Designing a minibinder for a surface of arginines and aromatic rings

How can a small helical protein suit a surface that is both charged and greasy? The target, a low-complexity protein from a Poribacteria bacterium, presents loops in which arginines lie among aromatic rings. A binder covering them must make up for the water it strips from the charged groups while fitting closely against the rings.

Target sequence: MARAPQRVKIQPWSVLRFARLREADLSGSDLRFAVLRYADLSQAVLADANLSGAELFGARLCGSDLSGADAREADVRQADLRDATLDGVRFQGAKYDDGSIFPDGFDPAENAMTRVPSPWARGGAGA

Starting binder sequence: QPFSPELAREIAEEIVKRMKELGSTQMNDALDILSAIIAEQGLDLTADDKDEVFDEYFAIRAAQ

A model of the two together, with the target as the first chain:
Amino acid sequence: MARAPQRVKIQPWSVLRFARLREADLSGSDLRFAVLRYADLSQAVLADANLSGAELFGARLCGSDLSGADAREADVRQADLRDATLDGVRFQGAKYDDGSIFPDGFDPAENAMTRVPSPWARGGAGA
Amino acid sequence: QPFSPELAREIAEEIVKRMKELGSTQMNDALDILSAIIAEQGLDLTADDKDEVFDEYFAIRAAQ
């Protein structure tokens, strides 16, 4: 069974910025503290993956399956999670901001996420 | 031309310009625009280069 398309090593602390991982099967993968900033994980399968502490800033996760994943303390600021499946995801301490996009009906505050504005926010409130 | 802080800033400024034309602040749009610029100009950017472009992009947005 193929996990990632090729060559990419999947382990804690992996550096995968801008990685092209569309539709990749990363189910059950250990991605603790992985650097996934700006990665394209659209429609990827991350079911039961360990993403605790992962940097997902600006990552594309549209339509991905995160069912049962551990995303505690992950940074999902600016990440796009539209249409993602989030059933059973653990989000305690995960960071989000006003650029984070969640599936309809998902409330980050009700899922113990922490709002952390980006330091370069657009000159304050009322943009 | 090899990648440089000047090129990073030039690319970031173009991203800001196109984002304003779209009326968008979404990161997906900024990433799509970077891909388009890379293709239009035949650039070969590493992940470190792209990081630097987005560092500049956010710095420009913060100054506005």
């Amino acid at each position: 069974m193929a996990r990632a398309p090729q060559r990419v090593k999947i382990q804690p602390w992996s550096v995968l910025r801008f990685a092209r991982l569309r539709e990749a099967d990363l189910s059950g993968s250990d991605l603790r503290f992985a650097v996934l900033r700006y990665a394209d994980l659209s429609q990827a399968v991350l079911a039961d993956a360990n993403l605790s502490g992962a940097e997902l800033f600006g990552a594309r996760l549209c339509g991905s399956d995160l069912s049962g994943a551990d995303a505690r303390e992950a940074d999902v600021r600016q990440a796009d999670l539209r249409d993602a499946t989030l059933d059973g995801v653990r989000f305690q301490g995960a960071k989000y901001d006003d650029g984070s996009i969640f599936p309809d009906g998902f409330d980050p505050a009700e899922n113990a996420m922490t709002r952390v504005p980006s330091p370069w926010a657009r000159g304050g409130a009322g943009a | 031309q090899p990648f440089s802080p000047e090129l990073a800033r030039e690319i970031a400024e173009e991203i800001v310009k196109r984002m304003k034309e779209l009326g968008s602040t979404q990161m997906n749009d900024a990433l799509d625009i970077l891909s388009a610029i890379i293709a239009e100009q035949g650039l070969d950017l590493t992940a470190d280069d792209k990081d630097e472009v987005f560092d500049e992009y956010f710095a420009i947005r913060a100054a506005q």

All structures here are computed models, and all binding outcomes are predictions rather than measurements. Each trial makes substitutions in the 64-residue binder, starting from the best design so far, called the parent sequence.

Should changing aspartate 48 to glutamine and arginine 61 to histidine weaken binding? In helix 3, binder Asp48 forms a salt bridge with target Arg17, and Arg61 grazes target Trp120. Yes, predicted binding is worse than the parent's. The variant has no reliable modeled placement, so the lost charge pairing is only a possible cause.

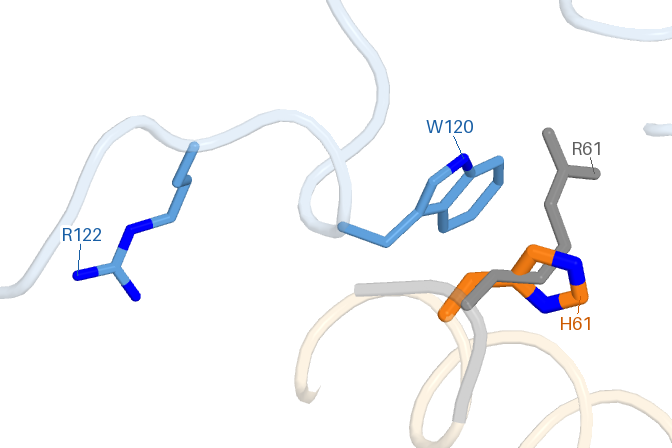
Arginine 61 to histidine is shown with the old side chain gray, the new one orange, and target Trp120 and Arg122 blue. Each close-up shows one of several predicted models, with close polar atoms joined by dashes; some don't hold up in repeat predictions, and the text doesn't count them.

What do alanine 47 to tyrosine and lysine 50 to arginine do to affinity? These helix 3 residues rest against target Arg17 and Phe18, respectively. The substitutions lower predicted affinity. Binder Tyr47 touches both target residues and Arg50 still meets the target's Phe18, so the contacts do not explain the decline.

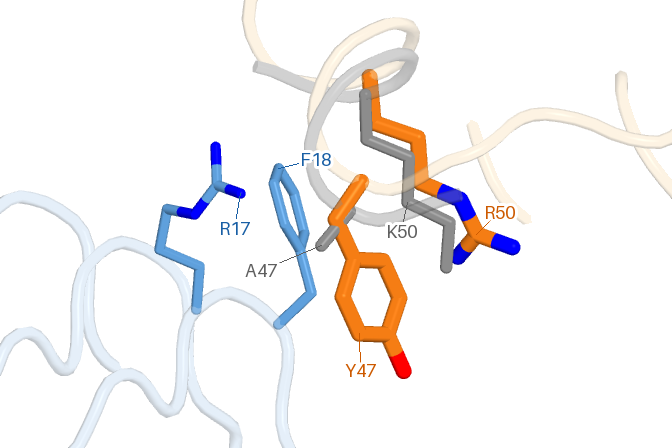
Alanine 47 to tyrosine and lysine 50 to arginine appear beside target Arg17 and Phe18.

Do glutamine 26 to lysine and asparagine 28 to serine weaken the interaction? Binder Gln26, in a loop, touches target Ile101, while Asn28 in helix 2 hydrogen bonds to target Arg60 and Asp80. No, the predicted interaction is essentially unaffected, and the parent stays. The serine keeps a backbone hydrogen bond to target Arg60 and bonds to Asp80 and Arg82. The lysine still touches Ile101 but brings positive charge near that same Arg82, perhaps offsetting any gain.

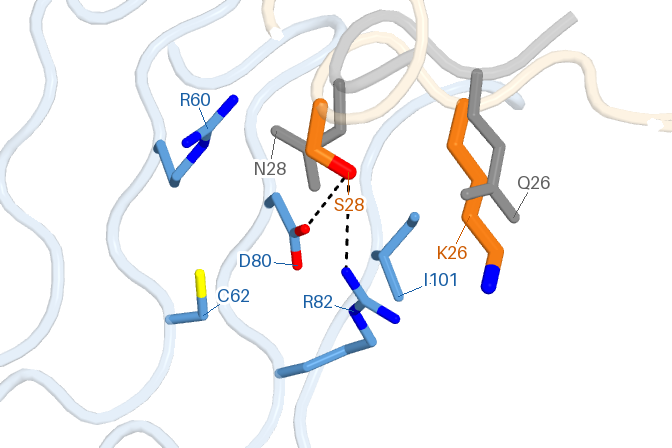
Asparagine 28 to serine and glutamine 26 to lysine appear with target Arg60, Asp80, Arg82 and Ile101.

Should leucine 31 to methionine, aspartate 48 to glutamine and phenylalanine 54 to lysine make binding worse? Binder Leu31 and Phe54 both lie against target Phe18 and Tyr38, the leucine also reaching Arg60, while Asp48 pairs with target Arg17. Yes, predicted binding is far worse. No dependable complex emerges, but replacing a ring with a positive charge plausibly spoils a hydrophobic patch.

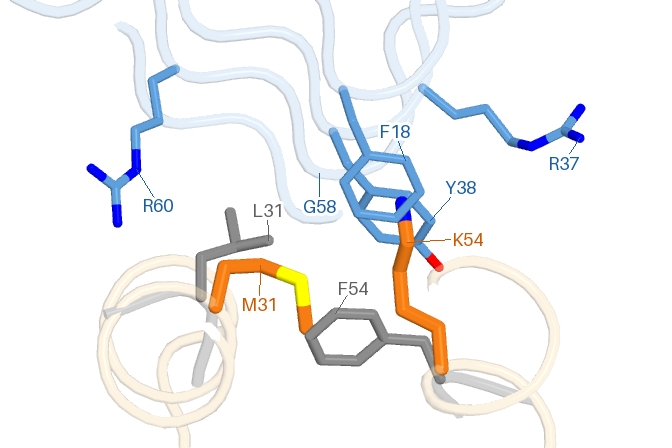
Leucine 31 to methionine and phenylalanine 54 to lysine are overlaid on the parent's pose near target Phe18, Tyr38 and Arg60.

How do asparagine 28 to serine, alanine 47 to aspartate and phenylalanine 58 to tryptophan affect affinity? The asparagine bonds to target Arg60 and Asp80, the alanine touches target Arg17, and the phenylalanine, in helix 3, meets target Phe57 and Trp120. Predicted affinity rises, and all three substitutions enter the parent sequence. Binder Trp58 keeps both ring contacts, reaches target Gln78 and hydrogen bonds to target Tyr38. The serine keeps only the backbone bond, and the aspartate touches target Phe18. Tryptophan's larger ring and NH donor offer a likely explanation, though its effect is not isolated.

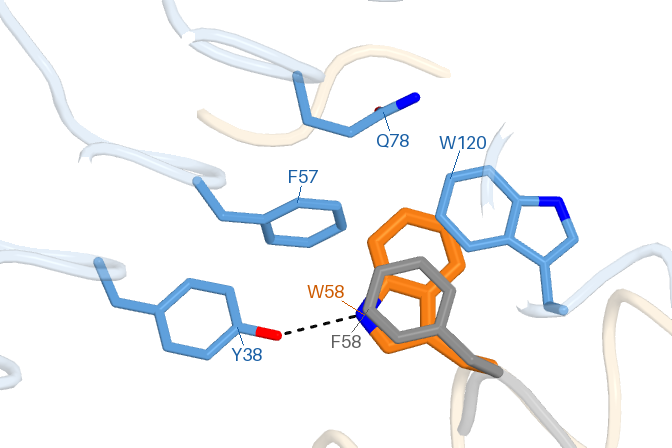
Phenylalanine 58 to tryptophan appears among target Tyr38, Phe57, Gln78 and Trp120.

Do lysine 50 to leucine and tryptophan 58 to leucine weaken the interaction? Binder Lys50 touches target Phe18 near the like-charged Arg20, and Trp58 makes the contacts just described. Yes, the modeled interaction weakens. Binder Leu50 still meets target Phe18, but Leu58 retains only target Trp120. Elsewhere, binder Arg61 gains contact with Trp120 and binder Asp47 leaves Phe18. Leucine at 58 probably covers too little surface, and its side chain cannot hydrogen bond.

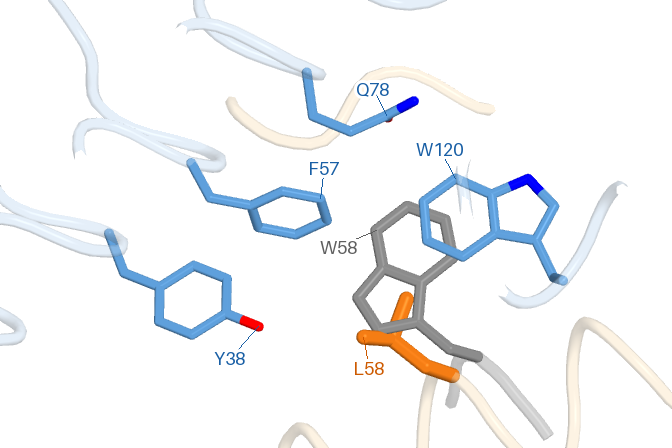
Tryptophan 58 to leucine appears with target Tyr38, Phe57, Gln78 and Trp120.

Should a variant with aspartate 32 to tyrosine, aspartate 48 to glutamine and aspartate 51 to lysine bind worse than the parent? These acids form salt bridges with target Arg60, Arg17, and both Arg17 and Arg37, respectively. Yes, it is expected to bind far worse. Its placement is uncertain, but removing three acids and adding a base likely turns attraction to the arginines toward repulsion.

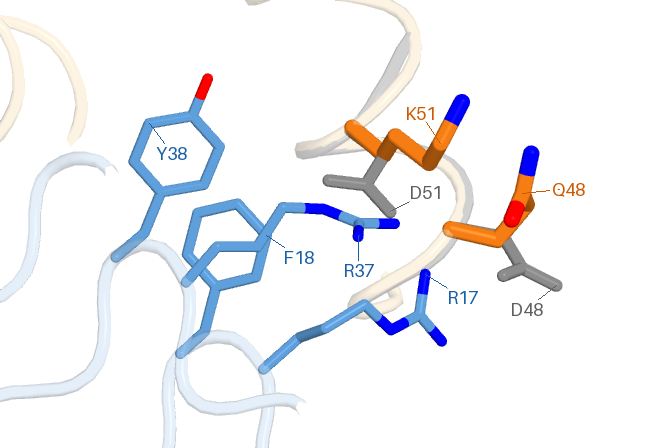
Aspartate 51 to lysine and aspartate 48 to glutamine are overlaid on the parent's pose near target Arg17 and Arg37.

What do glutamine 26 to isoleucine and aspartate 47 to alanine do to affinity? The glutamine touches target Ile101, and the aspartate touches target Phe18. They raise predicted affinity, and both are carried forward. Binder Ile26 lies against Ile101, Ala47 only brushes target Arg17 and Phe18, and binder Ser28 gains a hydrogen bond to target Asp80. Pairing two hydrophobic side chains may help, as may removing a charge from beside a ring.

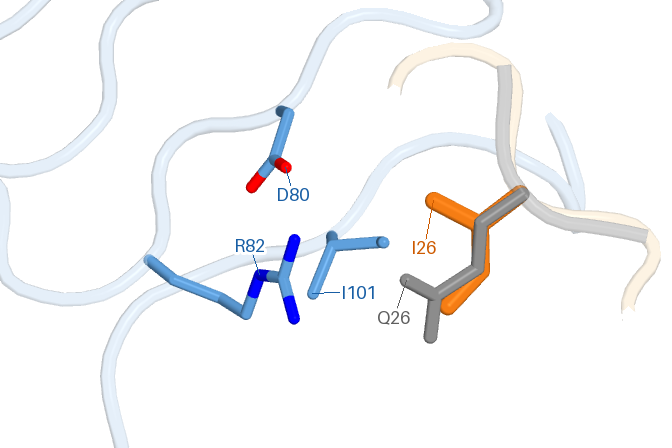
Glutamine 26 to isoleucine appears near target Asp80, Arg82 and Ile101.

Do aspartate 32 to glutamate and aspartate 48 to glutamine loosen the interaction? The first pairs with target Arg60 from helix 2, the second with target Arg17 from helix 3. Yes, the predicted interaction weakens. Both new residues only skim their arginines, although binder Ser28 now rests against target Arg60. The lost salt bridges are the likely cause, and even glutamate, which keeps the charge, appears to fit position 32 poorly.

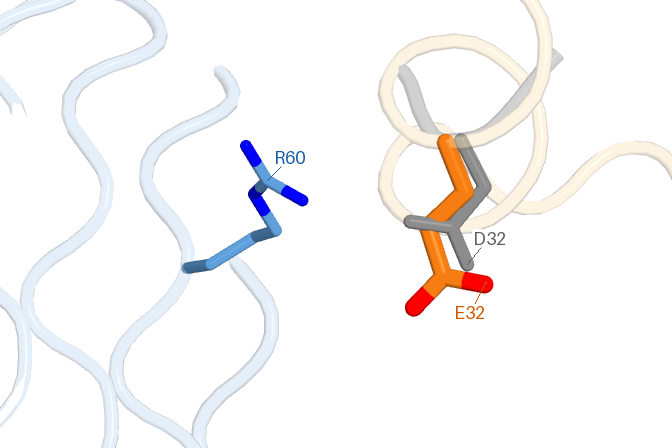
Aspartate 32 to glutamate appears beside target Arg60.

Should alanine 47 to tyrosine and aspartate 51 to tryptophan give poorer binding? Binder Ala47 lightly touches target Arg17 and Phe18, while Asp51 bridges target Arg17 and Arg37. Yes, predicted binding is much poorer, with no trustworthy arrangement of the complex. Two bulky rings may crowd this region while depriving the arginines of an acidic partner.

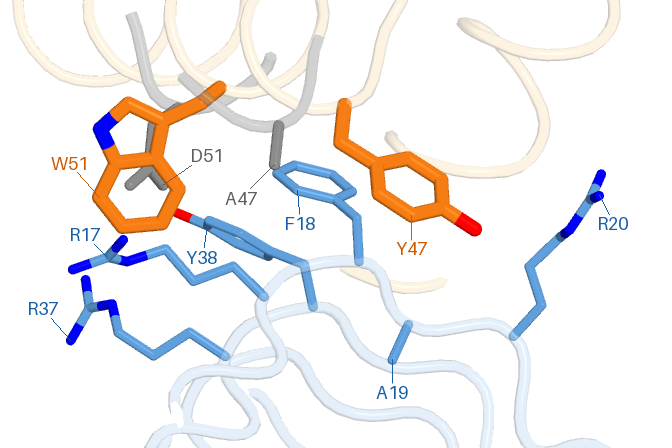
Aspartate 51 to tryptophan and alanine 47 to tyrosine appear near target Arg17, Phe18, Arg37 and Tyr38.

What happens to affinity with leucine 31 to lysine, lysine 50 to tyrosine and arginine 61 to leucine? The leucine, in helix 2, contacts target Tyr38 and Arg60, the lysine meets target Phe18, and the arginine grazes target Trp120 and Arg122. Predicted affinity falls sharply. The new contacts cannot be read reliably, but lysine at 31 would put positive charge beside an arginine, a plausible penalty.

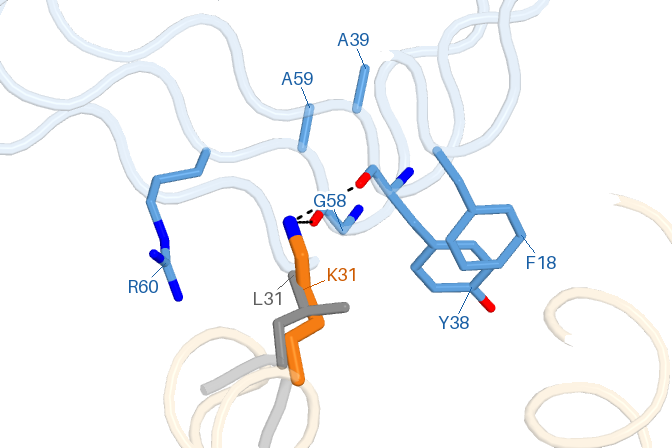
Leucine 31 to lysine appears among target Phe18, Tyr38, Gly58 and Arg60.

Do aspartate 32 to asparagine and lysine 50 to methionine weaken the interaction? The aspartate pairs with target Arg60, and the lysine rests on target Phe18. No, predicted binding is about the same, and the parent is retained. The asparagine hydrogen bonds to Arg60 and the methionine keeps the ring contact. Binder Ser28 gains packing against target Arg60, while binder Met27 loses target Gly58. A hydrogen bond may largely replace this salt bridge, or the two substitutions may offset each other.

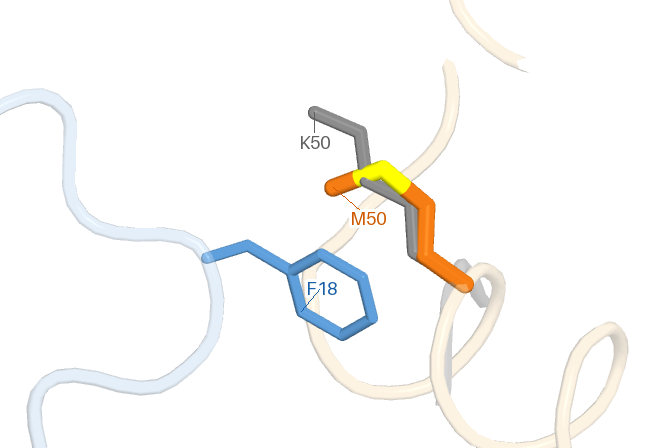
Lysine 50 to methionine appears beside target Phe18.

Should serine 28 to glutamate, lysine 50 to glutamate and alanine 62 to phenylalanine worsen binding? The serine hydrogen bonds to target Asp80, the lysine touches target Phe18, and the alanine, late in helix 3, meets target Trp120. Yes, binding is predicted to be far worse, and no clear pose results. Binder Glu28 could repel target Asp80, although charge at 50 or bulk at 62 could also contribute.

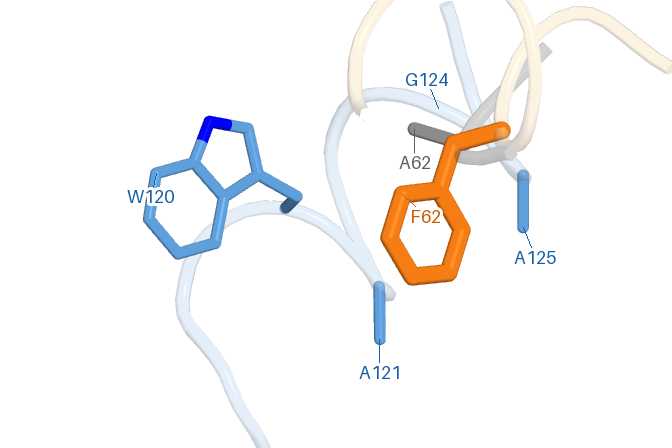
Alanine 62 to phenylalanine appears near target Trp120, Ala121, Gly124 and Ala125.

What do lysine 50 to methionine and aspartate 51 to glutamate do to affinity? The lysine lies on target Phe18, and the aspartate pairs with target Arg17 and Arg37. They raise computed affinity, and both join the parent sequence. Binder Glu51 keeps both salt bridges and now touches target Tyr38, Met50 stays on target Phe18, and binder Ala47 settles against target Arg17. Glutamate's extra reach may help, and methionine may suit the ring better than lysine, but their shares cannot be separated.

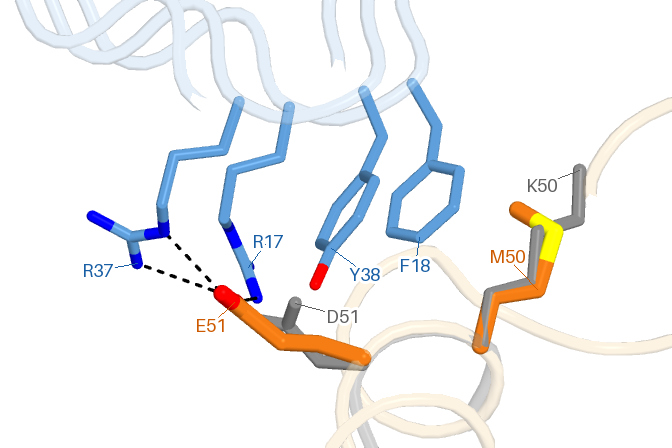
Aspartate 51 to glutamate and lysine 50 to methionine appear with target Arg17, Phe18, Arg37 and Tyr38.

Do aspartate 32 to tyrosine, methionine 50 to tyrosine and tryptophan 58 to methionine weaken the interaction? The aspartate engages target Arg60, the methionine target Phe18, and the tryptophan target Tyr38, Phe57, Gln78 and Trp120. Yes, the predicted interaction weakens greatly. The binder cannot be placed with confidence, perhaps because it gives up a salt bridge and a broad aromatic contact together.

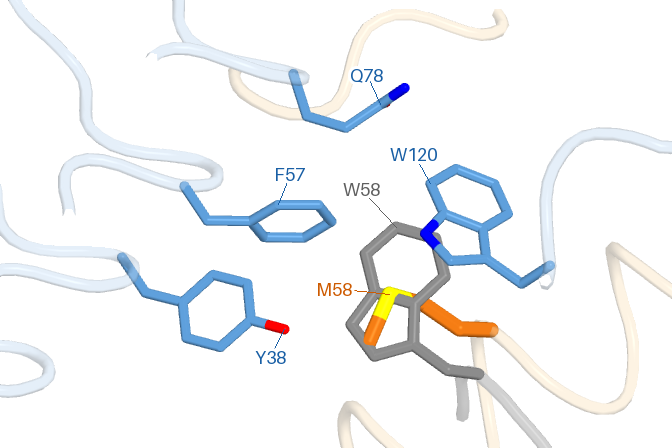
Tryptophan 58 to methionine appears among target Tyr38, Phe57, Gln78 and Trp120.

Should a variant with leucine 7 to phenylalanine and tryptophan 58 to glutamate bind worse than the parent? Binder Leu7, in helix 1, makes no consistent target contact, while Trp58 bonds to target Tyr38 and lies against Phe57, Gln78 and Trp120. Yes, it is predicted to bind far worse. The glutamate keeps the hydrogen bond and touches Trp120 but loses target Phe57 and Gln78. Binder Met27 and Ala47 also lose contact with target Gly58 and Arg17, respectively. The hydrogen bond seems insufficient without the ring, though binder Phe7, still lacking steady target contact, might disturb the fold.

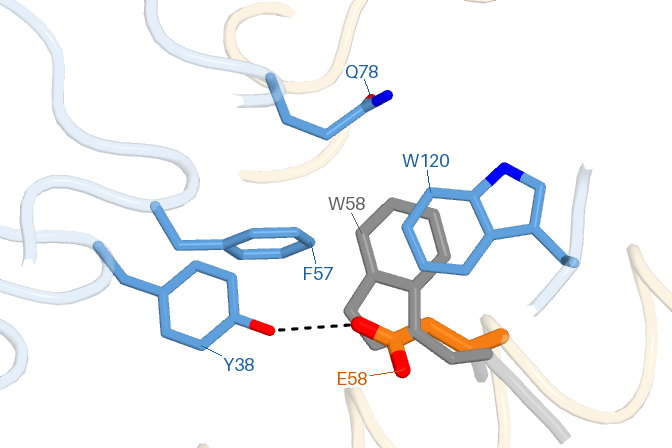
Tryptophan 58 to glutamate appears with target Tyr38, Phe57, Gln78 and Trp120.

The best design carries glutamine 26 to isoleucine, asparagine 28 to serine, lysine 50 to methionine, aspartate 51 to glutamate and phenylalanine 58 to tryptophan. It is predicted to bind far better than the starting binder, and its interface is modeled with confidence.

Final binder sequence: QPFSPELAREIAEEIVKRMKELGSTIMSDALDILSAIIAEQGLDLTADDMEEVFDEYWAIRAAQ

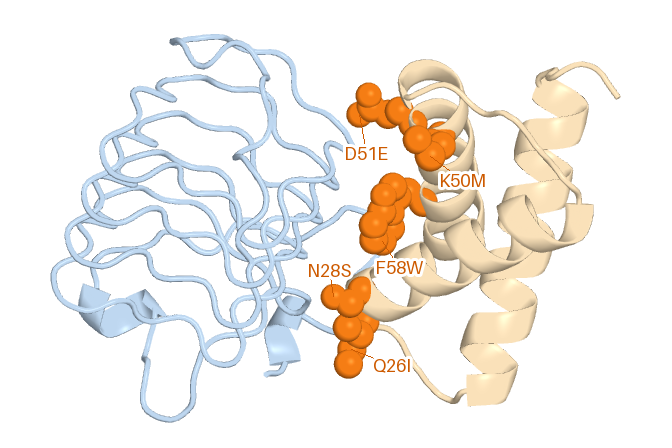
The final complex shows the target in pale blue and the binder in pale orange, with side chains that differ from the start as orange spheres.

The predictions favor acids facing this target's arginines and hydrophobic side chains facing its rings, although every substitution comes in a group and each preference is an inference. The favored binder acids are Asp48 and Glu51 at target Arg17, with Glu51 also reaching target Arg37, and Asp32 at target Arg60, where asparagine may be tolerated. Binder Leu31, Met27, Met50 and Phe54 together cover target Phe18 and Tyr38, while Trp58 combines broad packing against target Phe57 and Trp120 with a hydrogen bond to Tyr38.

Around these contacts, the predictions favor a hydrophobic residue at binder position 26, a small polar one at 28 and alanine at 47. They argue against neutralizing 48, placing a base or bulky ring at 51, putting lysine at 31 or 54, setting an acid beside target Asp80, using tyrosine at binder positions 32, 47 or 50, and trading Trp58 for a side chain without a ring.